Researcher: The target is an SCP2 sterol-binding domain-containing protein from a Pseudomonadota bacterium.

Target sequence: MMILFIIMNDRAIKFMTKPLKVIPPWMQGAGLGLFLGHVVENSPDFKERLEEIDDKYFLFVATDVEQQFYLHIKDNAIKVKLHHPDPPNVTMKGEFSILMGLMTRKVDPDTVFFSRKLEISGDTATALCFKNILDSIE

Starting minibinder: EILSFQEIFFNMLVVLAEIGEDKLEKLFKKQFKDLENYESNLKYVKKMLKEVKKYLKKKKKKKKDN

Predicted complex (target, then binder):
């Protein structure tokens, strides 16, 4: 039933050019989780180093699209959740492009972490460890 | 270079549409093995990625005409 709104030819074209809010929130999370899973599996050094921040929850708040999602880093993997009952270990707030650029290493982690466009709170030692992991990977 | 939210999400979908169904299913299982309605949600993701592939074919035809 939700597929009906996406599959129509005209609506599929509009879907590709419309704001993401026309996509259900769980689908946004699922798409992001599948994408980040793909990135981790194709980056062996990154996957291995996730052990340094094992069993940590990161809350990412995408301020430009009024969405948030949790990344649970565990067992050398990243899982995306829209909800979690406990406080996260680290919170990172910024525009979606900044958050995704960081996770995919399309932007320099040092530049993003020390820019005024990324707000970091919570366990700063864990946050810096995450930055160092991103810095160490091609 | 800062991309819009829509461009970033679409690029993520393009990457996923290109990895093939076998790798997609492995990733989905790792991410959502305990998800309620697992099979219907996997089917939905597959259908959405097929629409992405369909859109990409249209975009290639537009570039050819330019």
């Amino acid at each position: 039933m939700m597929i009906l709104f996406i599959i129509m030819n005209d609506r599929a074209i509009k879907f590709m050019t419309k704001p993401l809010k026309v996509i259900p929130p769980w689908m946004q999370g699922a798409g992001l989780g599948l994408f980040l899973g793909h990135v981790v599996e194709n980056s062996p050094d990154f996957k291995e180093r996730l052990e340094e921040i094992d069993d940590k929850y990161f809350l990412f708040v995408a301020t430009d699209v009024e969405q948030q999602f949790y990344l649970h880093i565990k067992d050398n993997a990243i899982k995306v959740k829209l909800h979690h009952p406990d406080p996260p270990n680290v919170t990172m707030k910024g525009e979606f492009s900044i958050l995704m650029g960081l996770m995919t290493r399309k932007v320099d982690p040092d530049t993003v972490f020390f820019s005024r466009k990324l707000e970091i709170s919570g366990d700063t030692a864990t946050a810096l460890c995450f930055k160092n992991i991103l810095d160490s990977i091609e | 270079e800062i991309l819009s939210f829509q461009e970033i999400f679409f690029n993520m979908l393009v990457v996923l549409a290109e990895i093939g169904e076998d790798k997609l299913e492995k990733l989905f299982k790792k991410q959502f093995k305990d998800l309620e309605n697992y099979e219907s949600n996997l089917k939905y993701v597959k259908k959405m990625l097929k629409e992405v592939k369909k859109y990409l074919k249209k975009k290639k035809k537009k570039k050819k005409d330019n």

Modeller: All structures and binding outcomes here are computed predictions, not measurements.

Researcher: What does Y to F at position 55, in the binder's third helix, do?

Modeller: The starting design has no reliable pose, so Y55 has no assignable contacts. Predicted binding is essentially unchanged. The variant's placement is equally uncertain, and the start remains the template, our best design so far.

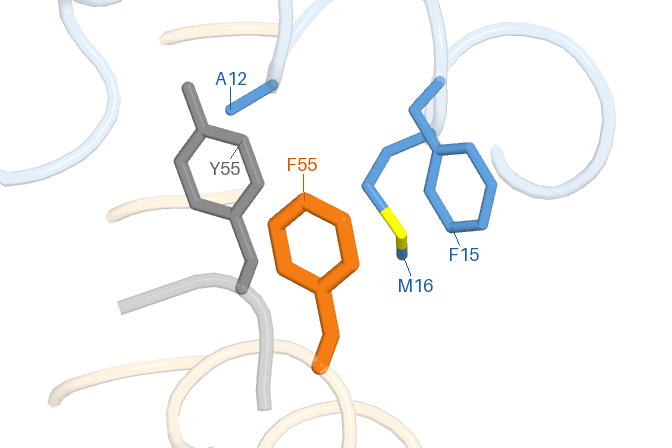
Y to F at position 55 near target A12, F15 and M16, with the old side chain gray, the new one orange and target residues blue. The close-ups each come from a single predicted structure, whose polar contacts are dashed; the text goes by what most predictions agree on, which may be fewer bonds.

Researcher: How about Q to W at position 6 in helix 1, with N to Y at position 41 in helix 3?

Modeller: Neither original has dependable contacts. Predicted binding is weaker. The pose stays unresolved, offering no explanation, and both mutations are dropped.

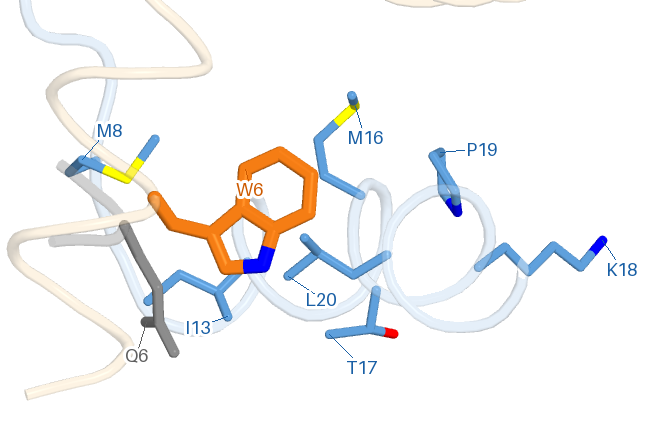
Q to W at position 6, with target residues including T17, K18 and L20.

Researcher: And Q to D at position 6, alone?

Modeller: From the same unsettled start, predicted binding becomes stronger. A credible pose emerges, with D6 against target T17, K18 and L20. Its negative charge may suit the nearby lysine, though no salt bridge appears. This becomes the template.

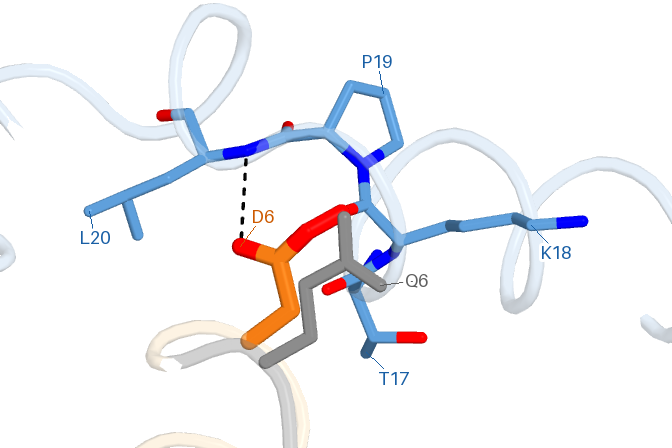
Q to D at position 6, with target T17, K18, P19 and L20.

Researcher: What about F to Y at position 5 and M to I at position 12, both in helix 1?

Modeller: F5 touches target L20, V65 and F96, while M12 meets target L32, F35 and M100. The pair gives stronger predicted binding and is kept. In a shifted pose, Y5 retains those partners and hydrogen-bonds to target Q28, while I12 meets target F35 and F96. Binder L16 trades target F35 for G31. The added hydroxyl plausibly helps, but this variant cannot apportion credit.

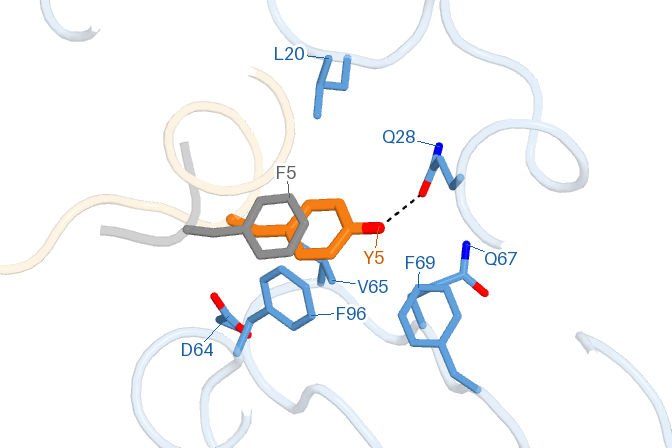
F to Y at position 5, with target residues including L20, Q28, V65 and F96.

Researcher: Take I to T at position 8 and F to M at position 9.

Modeller: In helix 1, I8 rests on target F96, S97 and M100, and F9 on target L20 and Q28. Predicted binding weakens, so the template stands. The pose moves, T8 loses S97, and M9 swaps L20 for F96. Polar threonine may suit this greasy patch poorly, though either mutation could be responsible.

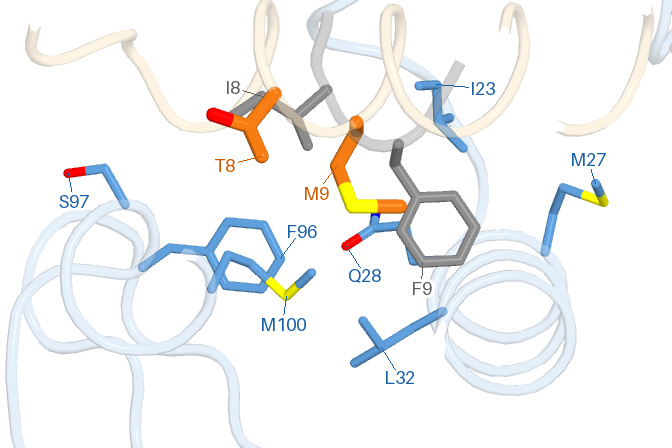
I to T at position 8 and F to M at position 9, with target residues including Q28, F96 and M100.

Researcher: What happens with L to I at position 16?

Modeller: This helix 1 leucine lies against target G31 and L34. Predicted binding is much weaker, and no trustworthy pose remains. Isoleucine branches nearer the backbone, which may prevent a close fit over the glycine. Leucine stays.

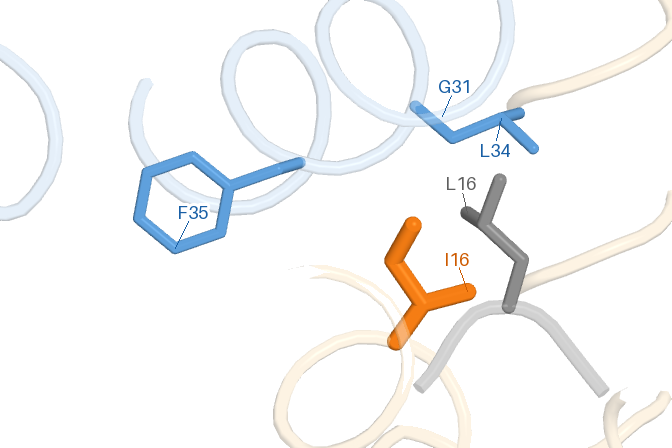
L to I at position 16, with target G31, L34 and F35.

Researcher: In helix 2, what of F to I at position 28 with K to F at position 30?

Modeller: F28 contacts target L34. K30 forms a salt bridge with target E41, although it also sits near the like-charged target K47. The result is far weaker predicted binding and an uncertain placement. Losing the ring, the charge pair or both could explain it, and neither mutation is kept.

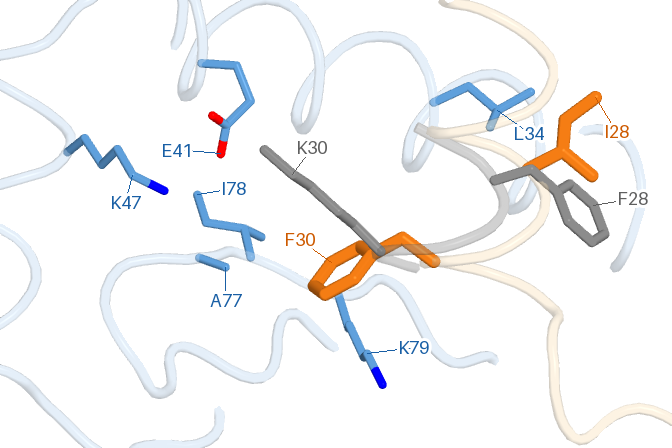
F to I at position 28 and K to F at position 30, with target residues including L34, E41 and K47.

Researcher: Suppose we combine I to V at position 8 with N to F at position 11.

Modeller: I8 sits on target F96, S97 and M100, whereas N11, also in helix 1, only grazes target F5. Predicted binding is much weaker, leaving the template in place. The binder repositions: V8 keeps only M100, and F11 reaches target F35, T104 and K106. New contacts also form with the target's N-terminal stretch, but apparently cannot make up for the disturbed fit.

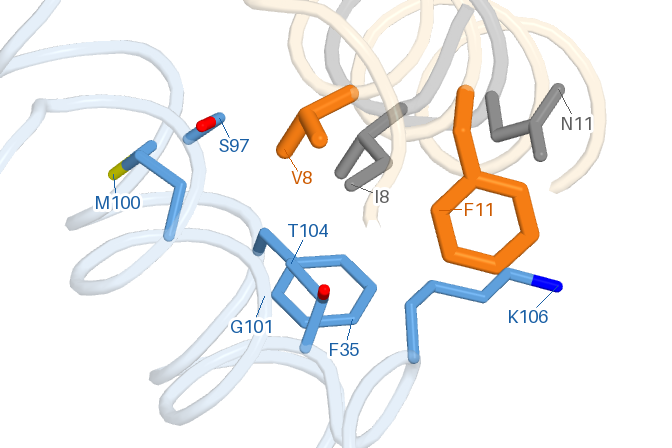
I to V at position 8 and N to F at position 11, with the old binder overlaid on the new pose, near target F35, M100, T104 and K106.

Researcher: What if position 5 goes from Y back to F?

Modeller: Y5 touches target L20, V65 and F96 and hydrogen-bonds to target Q28. Reverting it makes predicted binding far weaker. Phenylalanine still meets Q28 and F96, but loses the hydrogen bond, L20 and V65. Only a hydroxyl differs, so that group likely anchors the ring. We keep tyrosine.

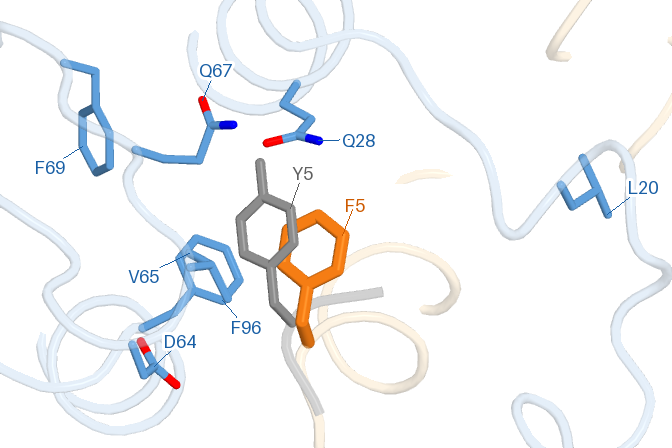
Y to F at position 5, with target residues including L20, Q28, V65 and F96.

Researcher: How does L to A at both positions 3 and 27 fare?

Modeller: L3, in a loop, just brushes target S97, while L27 in helix 2 covers target G37 and H38. Predicted binding is much weaker, without a dependable pose, and both leucines stay. Shortening L27 seems the likelier cause given its fuller contact, but the mutations are not separated.

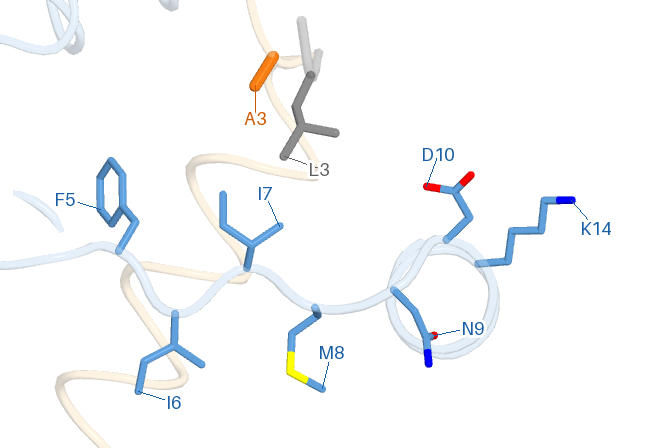
L to A at position 3, with target residues including F5, I6 and I7.

Researcher: And I to R at position 8?

Modeller: This replaces the isoleucine on target F96, S97 and M100. Far weaker predicted binding follows, and the pose becomes unreliable. A long, charged side chain probably fits this largely nonpolar patch badly. I8 is retained.

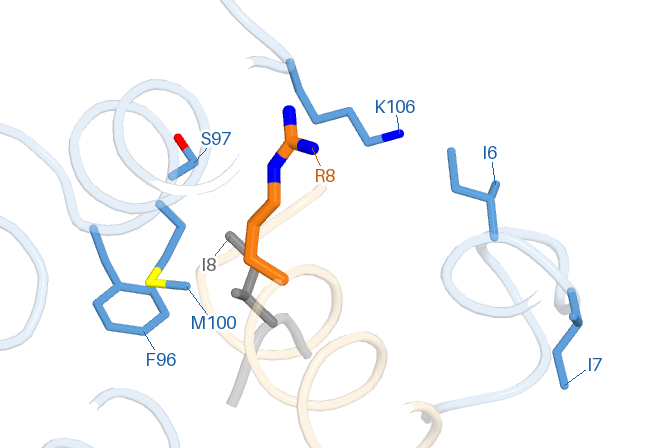
I to R at position 8, with target residues including F96, S97 and M100.

Researcher: What does Q to T at position 31 do?

Modeller: Q31 extends from helix 2 to target G33 and K79. With threonine, predicted binding is much weaker and the binder cannot be placed with confidence. Threonine is polar too, but probably too short to reach the same partners. Glutamine stays.

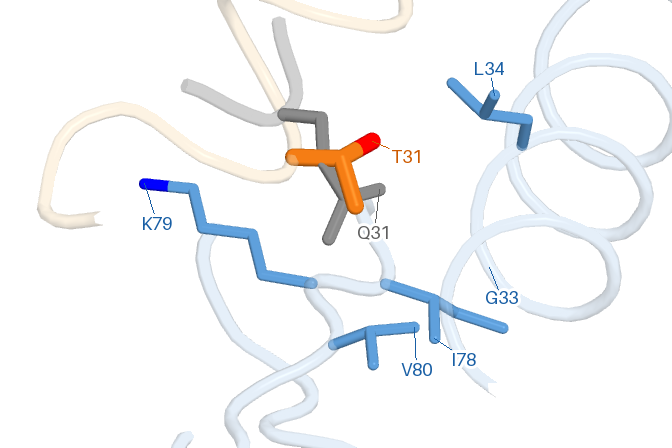
Q to T at position 31, with target G33, L34, I78, K79 and V80.

Researcher: Consider L to Y at position 56.

Modeller: L56, in helix 3, has no consistent contact with the target. Predicted binding is stronger, making this the template. Y56 has no lasting contact either, although binder K23 gains a hydrogen bond to target N42. The effect may be indirect, and the contacts do not really explain it.

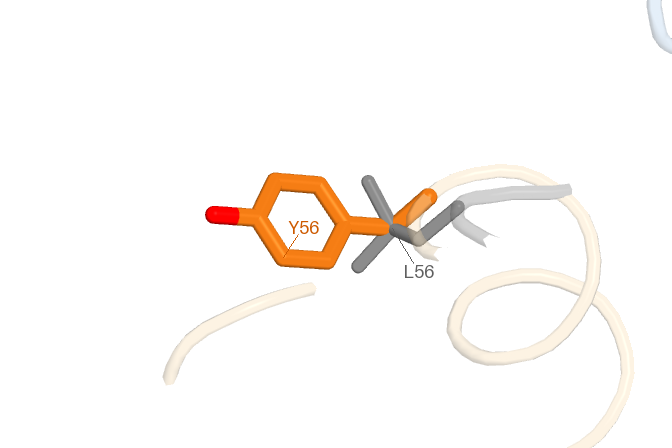
L to Y at position 56, with the old binder overlaid on the new pose and no target residue close enough to draw.

Researcher: What about L to I at position 13?

Modeller: L13 in helix 1 lightly touches target L20 and I23. The swap leaves predicted binding much weaker. The pose shifts, and the isoleucine holds no stable target contact. As at position 16, branching near the backbone may upset the helix's seating, so leucine remains.

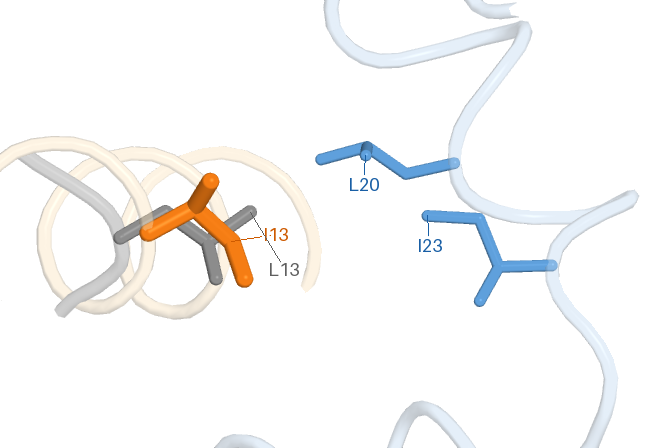
L to I at position 13, with target L20 and I23.

Researcher: How about F to M at position 9, now with I to L at position 19?

Modeller: In the current template's helix 1, F9 meets target Q28 and G31, and I19 meets target H38. Predicted binding comes out stronger, and both mutations carry forward. M9 contacts target L20, Q28 and F96, while L19 keeps H38. Binder I12 loses target F96, and binder K23 its hydrogen bond. Flexible methionine may fit better, or leucine may favor the helix. M9 also appeared in an earlier variant with weaker predicted binding, so it earns no credit alone.

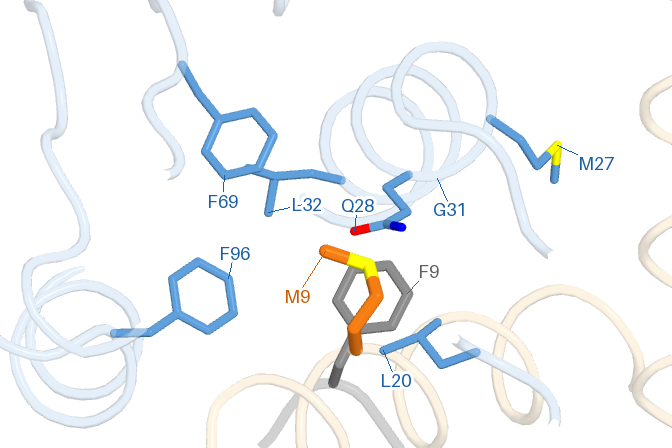
F to M at position 9, with target residues including L20, Q28, G31 and F96.

Researcher: And F to M at position 10 with I to F at position 12?

Modeller: In helix 1, F10 has no regular target partner, and I12 rests on target F35. Predicted binding is far weaker, and the template is unchanged. M10 reaches target L20, and F12 spreads across target L32, F35, F96 and M100. However, the pose shifts, separating binder Y5 from target F69 and binder N41 from target W26. The larger ring may gain local contact at the expense of the overall fit.

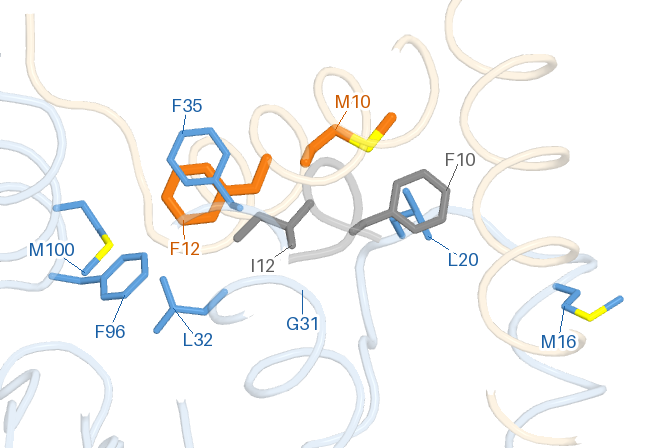
F to M at position 10 and I to F at position 12, with target residues including L20, L32, F35 and F96.

Researcher: Which design is best overall?

Modeller: The one carrying Y5, D6, M9, I12, L19 and Y56. Its predicted binding is far stronger than the start's, and its modelled interface is confident.

Final sequence: EILSYDEIMFNILVVLAELGEDKLEKLFKKQFKDLENYESNLKYVKKMLKEVKKYYKKKKKKKKDN

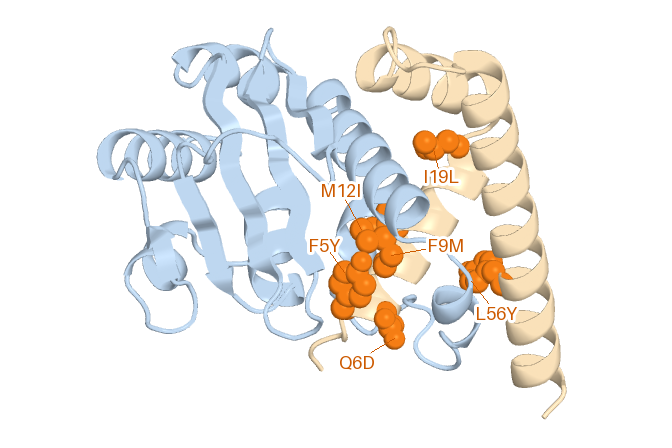
The whole final complex, with the target pale blue, the binder pale orange and side chains that differ from the start as orange spheres.

Researcher: What does this target want from a binder?

Modeller: The predictions favor a largely hydrophobic face with a few well-placed polar groups. On helix 1, that means tyrosine at position 5 bonding to target Q28, aspartate at 6, isoleucine at 8 against target F96 and M100, and leucines at 13 and 16. Nonpolar M9, I12 and L19 fill out that face, though their individual contributions are unresolved.

On helix 2, the predictions favor glutamine at 31, which in the final model hydrogen-bonds to the backbone of target G33, I78 and V80. Binder L27, F28 and the K30 salt bridge to target E41 look worth preserving, though each was changed only in a pair. On helix 3, binder Y44, V45, M48 and L49 cover the target's W26 and M27 patch, but are untested.

The predictions argue against removing the hydroxyl at 5, placing arginine at 8, using isoleucine at 13 or 16, or shortening the side chain at 31. More tentatively, they disfavor smaller residues at 8 and bulky rings at 11 or 12, where extra contacts come with a displaced pose.